The target is a bacterial DUF4399 domain-containing protein: MAACSGEPAARAVILQPADGDTLGTEVRVVLGAEGVEVVAADGQRVAGRGHHHLFIDTDPTPPGAPIPAGVPGIVHLGTGVGEWTASGLAPGEHRIIAVLAYGDHTPMEGVATDTVRVVVR

The starting binder is an antibody Fv: VH: EVQLVESGAEVKKPGSSVKVSCKASGGSFSYYLYSWVRQAPGQGLEWMGGIIPITGKTNYAQKFQGRVTITADRSTSTVYMELSGLRSEDTAVYYCARLGFGDSDDDEDLWGRGTLVTVSS VL: QSVLTQPPSASGTPGQRVTISCSGSSSNIGIYDVYWYQQLPGTAPKLLIYRNNNRPSGVPDRFSGSKSGTSASLAISGLRSEDEADYYCATWDRKTPTVVFGGGTKLTVL

Predicted complex (target, then binder):
């Protein structure tokens, strides 16, 4: 056989919510990954392995350095889960950006982010 | 397990400065927000400021702006707080803390045991 | 004056339920999650409730938190003498922009 079709570009994916959704005060975020194996953070940089982060109403930090922890609007999903529920969001528009990072929390090079905008009522 | 250990108690004269250290052991250091929180005798908790060691970015409560300097030494996993122009009102227990205000599925809040700084003539 | 307002004291008898309020504003509790700390006499504060209503491992389920609008509440059911402590709410404030603590509530168990 010819090789399988070309591999999809590596990227983070926000499966829920959809861009433009109107939601209640609890926003369930469901995440996927294409071209990346999602694993628990282990402090290591391993090609093709990472874990999810979310930036809620804040810009992603510059690449090349670990994503800060303990900062409002920055969510670390270091156990390798692909789901998180934001609660307490004010009514109005919110932006959610999904970023995959290596086990050392540095954003993965060549892995696209994903962004949705939602309205909380 | 991650622990935060502050330097020992100090007695200072009015008008002098104090520099308290906080060593983090175990776990990652560089990307967490580290805070200094003080508590005067019989009083509540008062956040003074914090630092993200990997970026060196600091944030200070307005009350302490101009008197407090927070620094980090990544090679020793140590955060420092220096308070200048000491007055008797600065007598307090000074805590080093890693406050979990960024959301994470695997992080916990950490506090040192505190160190007493006494300002007396 | 604390940015977050708590009653300075609360009391109850063993077995009863007590609540401690924390009032803030649209620049803090209205947009950020609330954290509760327990401080036993002579000790550092200990995280009791995180992200409004979650308990860390080891915190009994008789401690619960809630948030509505610009206010938060800590509830302690089945009150015990070891619950006698100071309790602080905390969150981020966008305007200052800093971490802010409530003034604290001294809980007495009668």
């Amino acid at each position: 056989m010819a090789a399988c079709s070309g591999e999809p570009a590596a990227r983070a994916v926000i499966l829920q919510p959809a861009d433009g959704d109107t939601l209640g005060t609890e926003v369930r975020v469901v995440l996927g990954a294409e071209g990346v194996e999602v694993v628990a953070a282990d402090g290591q940089r391993v090609a093709g392995r990472g874990h999810h982060h979310l930036f809620i109403d804040t810009d992603p930090t510059p690449p090349g350095a670990p994503i800060p922890a303990g900062v409002p609007g920055i969510v670390h999903l270091g156990t390798g889960v692909g789901e998180w529920t934001a609660s307490g969001l004010a009514p109005g528009e919110h932006r959610i950006i999904a970023v995959l990072a290596y086990g050392d929390h540095t954003p993965m090079e060549g892995v696209a982010t994903d962004t949705v905008r939602v309205v909380v009522r | 397990e991650v622990q935060l250990v502050e330097s020992g108690a100090e007695v200072k004269k009015p008008g002098s400065s104090v520099k308290v250290s906080c060593k983090a052991s175990g776990g990652s250091f560089s990307y967490y927000l580290y805070s200094w929180v003080r508590q005067a005798p019989g009083q509540g908790l008062e956040w003074m400021g914090g630092i993200i060691p990997i970026t060196g970015k600091t944030n200070y409560a307005q009350k302490f702006q101009g008197r407090v300097t927070i620094t980090a030494d990544r090679s020793t996993s140590t955060v420092y707080m220096e308070l200048s122009g000491l007055r008797s009102e600065d007598t307090a227990v000074y805590y080093c803390a890693r406050l979990g205000f960024g959301d994470s599925d695997d992080d916990e809040d950490l506090w040192g045991r505190g160190t007493l700084v006494t300002v007396s003539s | 004056q604390s940015v977050l307002t708590q009653p300075p004291s609360a009391s109850g008898t063993p077995g009863q339920r007590v609540t401690i309020s924390c009032s803030g504003s649209s620049s803090n509790i209205g947009i950020y999650d609330v954290y509760w700390y327990q401080q036993l006499p002579g000790t550092a504060p200990k995280l009791l409730i995180y992200r409004n209503n979650n308990r860390p491992s080891g915190v009994p389920d008789r401690f619960s938190g809630s948030k509505s609008g610009t206010s938060a509440s800590l509830a302690i059911s089945g009150l015990r003498s070891e619950d006698e402590a100071d309790y602080y709410c905390a969150t981020w404030d966008r305007k200052t922009p800093t971490v802010v603590f409530g003034g604290g509530t001294k809980l007495t168990v009668l």

The site spans the target's P66–P72 loop, the I74–H76 strand, the L77–T79 loop and nearby W84, S87, G88 and H105. Binder residues are marked HC (heavy chain) or LC (light chain) and numbered sequentially along each chain; unmarked residues are the target's. All structures and binding effects here are computed, not measured. Each mutant is built on and compared with the reference, the best design so far.

## Mutant 1

Q: LC I31, in CDR-L1, grazes G88 and A90. What does LC I31R do?

A: Predicted affinity is about the same. The arginine finds no lasting partner, suggesting this edge position contributes little.

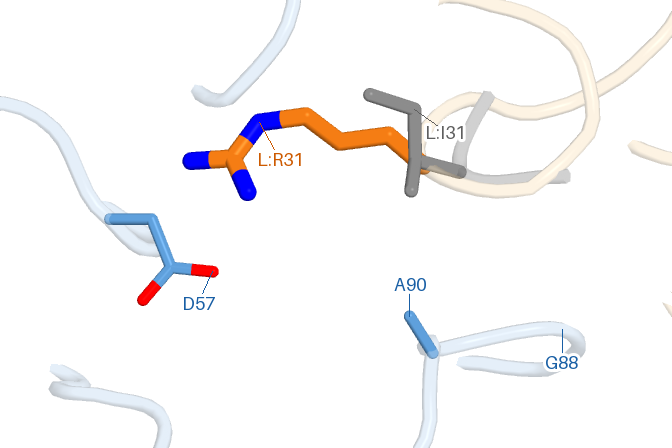
LC I31R near D57, G88 and A90, with old side chains gray, new ones orange and target residues blue. Only one of the repeated predictions is pictured each time, with dashes for its possible hydrogen bonds; a bond that most other predictions lack is treated as absent in the text.

## Mutant 2

Q: In CDR-H3, HC G102 hydrogen-bonds backbone to backbone with G70. HC D103 does likewise with I74 and H76, and rests against W84. What about HC G102D with D103A?

A: The mutant is predicted to bind more weakly, and its placement is uncertain. The loop may need glycine's compactness or flexibility, though either replacement could be responsible.

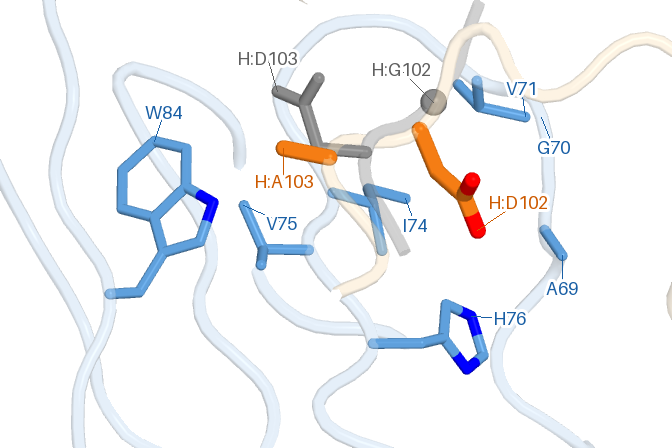
HC G102D and D103A near G70, I74, H76 and W84.

## Mutant 3

Q: HC Y32 touches A69, HC G102 bonds to G70, HC D106 has no stable contact, and LC W92 meets P72. How do HC Y32F, G102D and D106S fare with LC W92L?

A: Predicted affinity is much lower, with no reliable docking. Losing the glycine is again a suspect, as is removing an aromatic ring from P72.

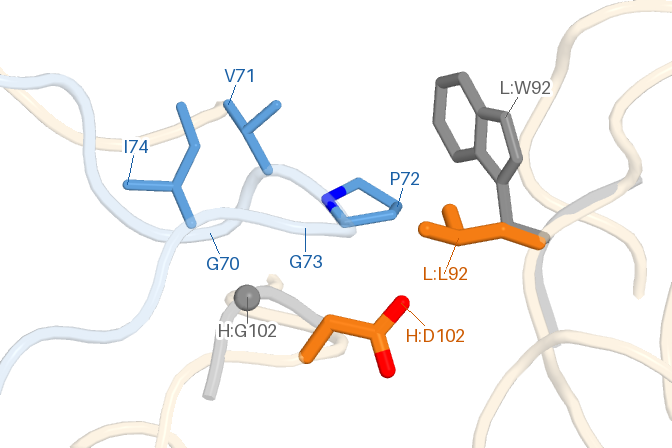
HC G102D and LC W92L overlaid on the reference pose, near G70 and P72.

## Mutant 4

Q: HC T55, in CDR-H2, makes no lasting contact. What follows from HC T55Y?

A: This mutant is predicted to bind much more tightly and becomes the reference. Tyrosine reaches A65 and P68 and hydrogen-bonds to the P66 backbone, although HC L33 loses touch with G70. A ring tipped with a hydroxyl likely suits this proline-rich loop, which offers both nonpolar surface and backbone carbonyls.

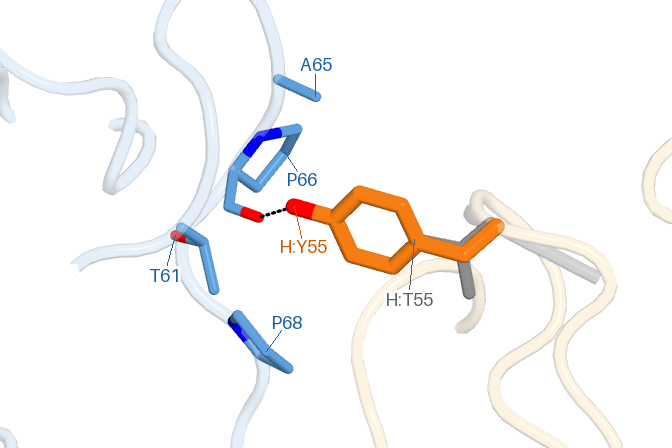
HC T55Y near A65, P66 and P68.

## Mutant 5

Q: HC I52 touches P68, and LC Y32 touches P72. HC G102 now skims G70–P72 and I74, and HC S104 skims H76 and W84. What about HC I52T, G102I and S104Y with LC Y32L?

A: Much weaker binding is predicted, without a dependable pose. Added bulk may crowd CDR-H3 while smaller side chains cover the prolines less well.

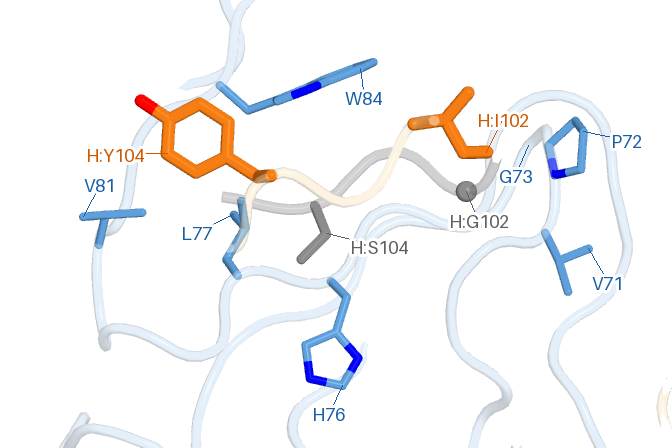
HC G102I and S104Y near V71, P72, H76 and W84.

## Mutant 6

Q: HC F101 lies against P72, while HC D103 pairs with the strand and touches V75 and W84. What do HC F101L and D103S change?

A: Predicted affinity hardly moves, so neither is kept. Leucine only brushes G70 and P72, but serine preserves the aspartate's contacts. Backbone pairing apparently needs no acidic side chain here.

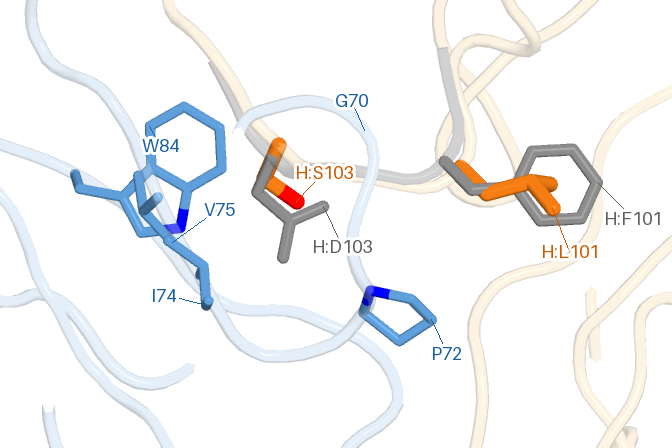
HC F101L and D103S near P72, I74, V75 and W84.

## Mutant 7

Q: LC I31 now grazes only A90. What does LC I31R do on this reference?

A: Again, predicted affinity is essentially unchanged. Arginine makes the same faint contact.

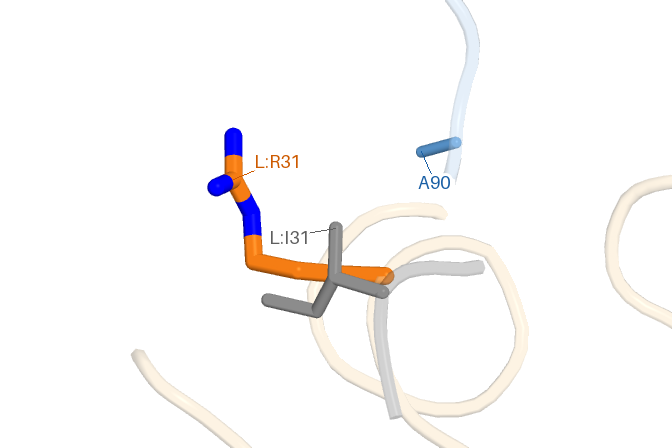
LC I31R beside A90.

## Mutant 8

Q: HC F101 meets P72, and LC R51, in CDR-L2, leans on W84. How does HC F101W with LC R51F fare?

A: The pair is predicted to bind much more weakly and cannot be placed with confidence. Either new ring might fit poorly in the space available.

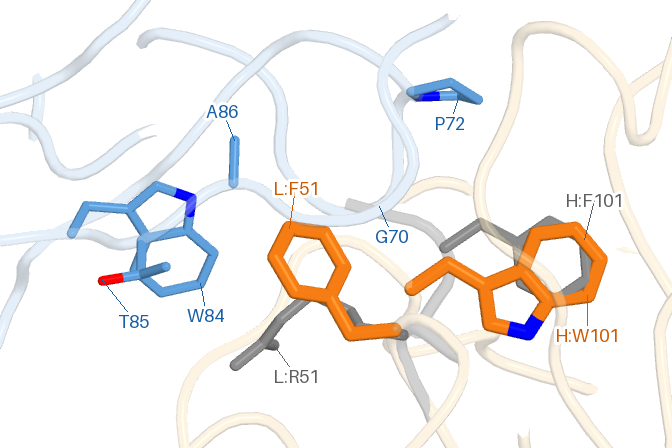
HC F101W and LC R51F overlaid on the reference pose, near P72 and W84.

## Mutant 9

Q: In CDR-H1, HC Y31 and L33 both bond to the A69 backbone. HC Y31 also covers P66–A69 and H76 and hydrogen-bonds to H105. HC I54 touches P66, while HC G100 has no stable contact. What about HC Y31I, L33Y, I54V and G100E?

A: Predicted affinity is higher, and all four carry forward. The A69 bonds persist, valine still touches P66, tyrosine reaches G70 and glutamate brushes it. Isoleucine keeps only H105 among its packing partners. Better coverage of G70 may help, but no replacement can be credited alone.

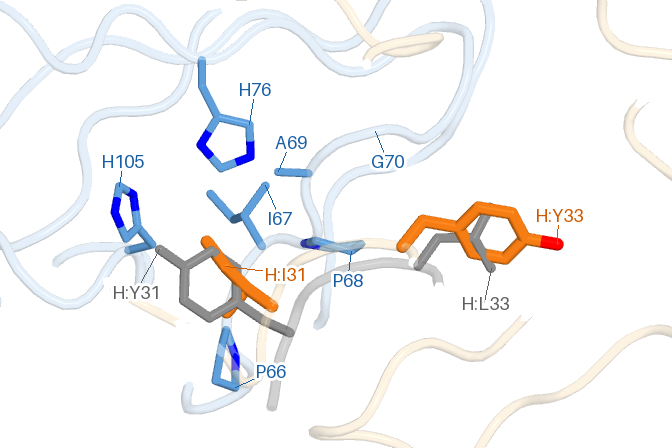
HC Y31I and L33Y near P68, A69, G70 and H105.

## Mutant 10

Q: HC D103 lies along I74–H76 and W84, LC D33 skims S87 and G88, and LC I31 and R94 lack lasting contacts. What comes of HC D103E with LC I31R, D33N and R94K?

A: Tighter binding is predicted, making this the reference. The longer glutamate keeps the strand pairing and adds a hydrogen bond to W84, a plausible source of the gain. The LC replacements touch the target faintly or not at all, though they remove acidic charge and could also contribute.

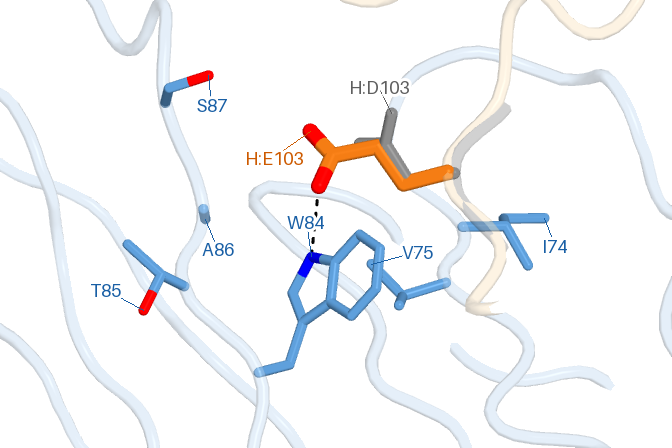
HC D103E near I74, V75 and W84.

## Mutant 11

Q: HC G102 bonds to G70, and HC E103 to the strand and W84. What happens with HC G102M and E103I?

A: Predicted affinity is far lower, and no reliable pose emerges. Every mutant replacing this glycine has lost ground, though always with other replacements present.

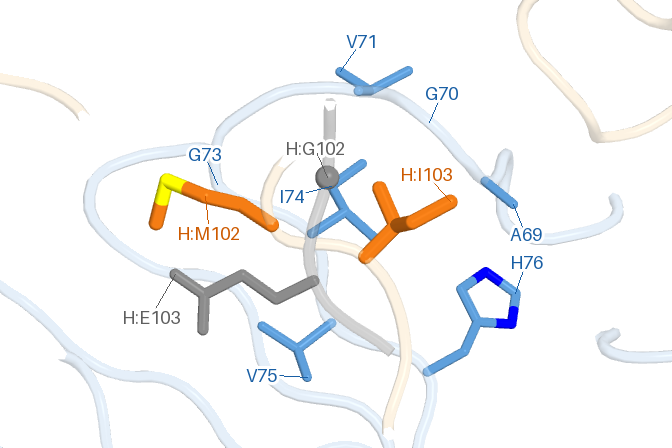
HC G102M and E103I near G70 and I74–H76.

## Mutant 12

Q: LC N52 lightly contacts S87 and G88. What does LC N52R do?

A: Binding is predicted to stay about level, so the reference stands. Arginine forms a salt bridge with E26, but at the rim, competition from water may cancel its benefit.

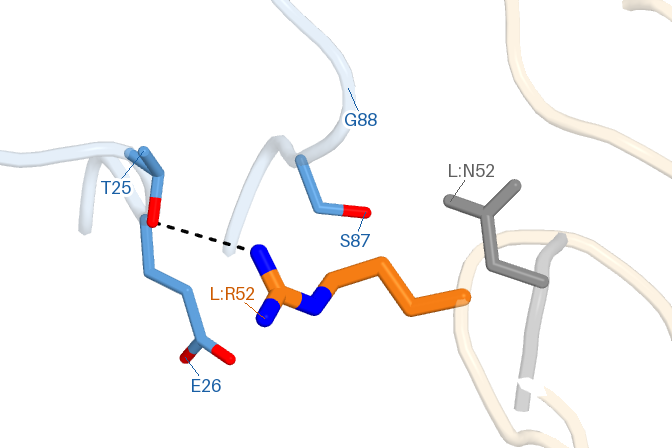
LC N52R near E26, S87 and G88.

## Mutant 13

Q: HC Y33 contacts A69 and G70, HC V54 and Y55 touch P66, the latter also hydrogen-bonding to it, and LC R31 grazes G88. What about HC Y33E, V54Y and Y55F with LC R31E?

A: This mutant is predicted to bind more weakly. Phenylalanine reaches A65 and P68 but lacks the hydroxyl to bond with P66, and HC E33 gives up G70. Either loss could matter.

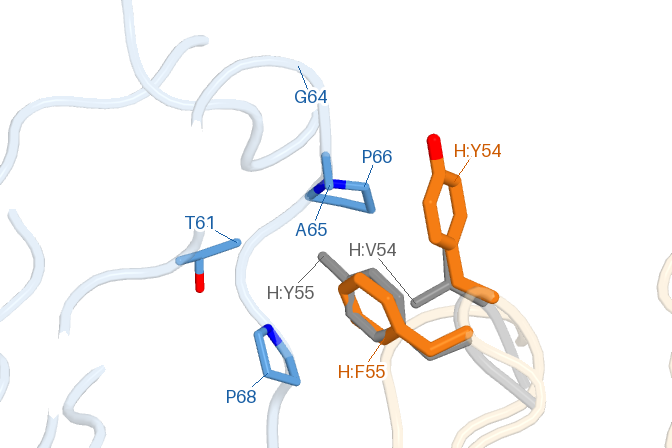
HC V54Y and Y55F near A65, P66 and P68.

## Mutant 14

Q: HC I31 meets A69 and H105, while HC E103 and LC R51 flank W84. HC D105 bonds to H76, G78 and T79 and touches L77, V81 and W84. How do HC I31S, E103Y and D105N fare with LC R51M?

A: Predicted affinity is much lower. Most hydrogen bonds survive, but those from HC 103 to W84 and HC G102 to G70 disappear. Serine leaves H105, and asparagine leaves V81 and W84. These shifts do not clearly explain so large a drop.

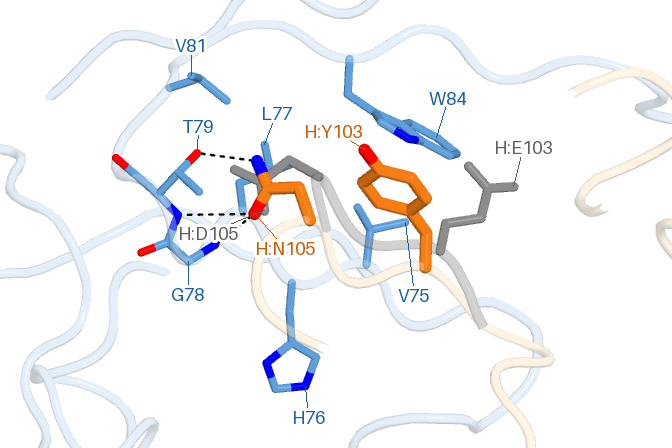
HC E103Y and D105N near H76, L77, T79 and W84.

## Mutant 15

Q: HC Y32 rests on A69. What is the effect of HC Y32F?

A: No appreciable change in affinity is predicted, and tyrosine stays. Phenylalanine makes the same contact, so this hydroxyl seems dispensable.

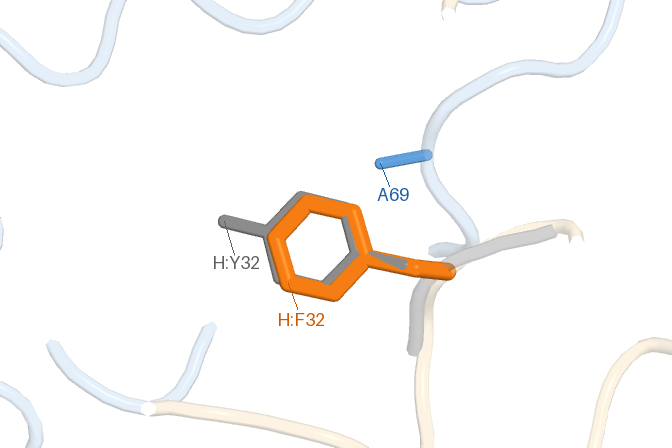
HC Y32F beside A69.

## Mutant 16

Q: HC E103 pairs with the strand and bonds to W84, while LC P97, in CDR-L3, has no steady partner. What about HC E103H with LC P97N?

A: The mutant is predicted to bind more tightly and takes over as the reference. Histidine keeps the pairing and the V75 and W84 contacts, without the W84 hydrogen bond; asparagine stays off the target. HC E100 gains a bond to G70 and HC Y33 reaches V71, while HC G102 and D105 lose their bonds to G70 and H76, respectively. A small polar ring may suit W84, but the cause is not isolated.

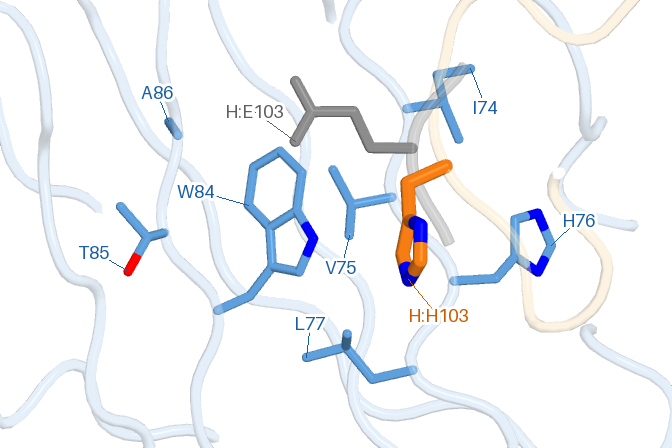
HC E103H near I74–H76 and W84.

## Mutant 17

Q: HC F101 bonds to the G70 backbone and covers P72, and HC H103 pairs with the strand. What do HC F101V and H103L do?

A: Far weaker binding is predicted. Valine merely brushes G70, and leucine touches W84 but loses the strand pairing. New HC D105 contacts apparently cannot make up for these lost anchors.

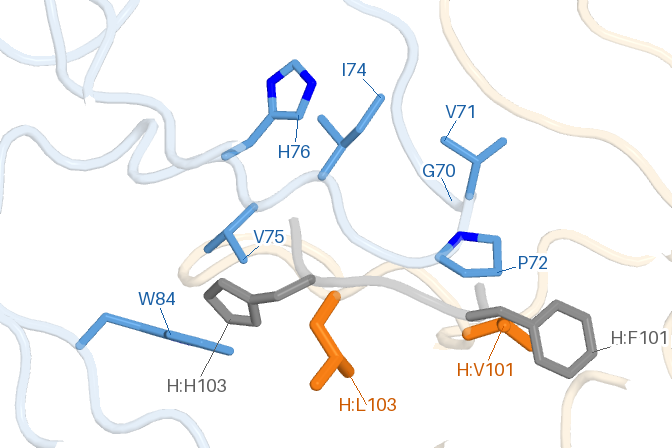
HC F101V and H103L near G70, P72, I74 and W84.

## The overall best

Mutant 16 has a confidently modelled interface and is predicted to bind much more tightly than the start. It carries HC Y31I, L33Y, I54V, T55Y, G100E and D103H, with LC I31R, D33N, R94K and P97N.

Its sequence is: VH: EVQLVESGAEVKKPGSSVKVSCKASGGSFSIYYYSWVRQAPGQGLEWMGGIIPVYGKTNYAQKFQGRVTITADRSTSTVYMELSGLRSEDTAVYYCARLEFGHSDDDEDLWGRGTLVTVSS VL: QSVLTQPPSASGTPGQRVTISCSGSSSNIGRYNVYWYQQLPGTAPKLLIYRNNNRPSGVPDRFSGSKSGTSASLAISGLRSEDEADYYCATWDKKTNTVVFGGGTKLTVL

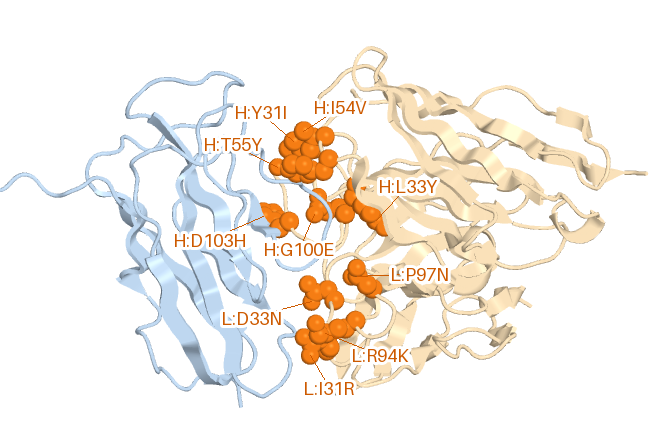
The final complex, with the target pale blue, the binder pale orange and side chains that differ from the start as orange spheres.

## What this target wants

The predictions favor backbone hydrogen bonds combined with nonpolar cover for the target's prolines. HC 31 and 33 bond to A69, HC E100 and F101 to G70, HC 103 to I74 and H76, and HC D105 to G78 and T79. Tyrosine at HC 55, bonding to P66, is the clearest single gain. Aliphatic HC 52 and 54 cover P68 and P66, aromatic HC 32 and 33 cover A69–V71, and aromatic HC F101, LC Y32 and LC W92 surround P72.

The predictions also favor glycine at HC 102 and a modest polar side chain, such as histidine or glutamate, at HC 103. They caution against strongly hydrophobic or bulky residues at HC 103, valine or tryptophan at HC 101, and replacing LC R51, although these were tested only in combinations. Arginine added alone at the rim, at LC 31 or 52, brings no predicted gain.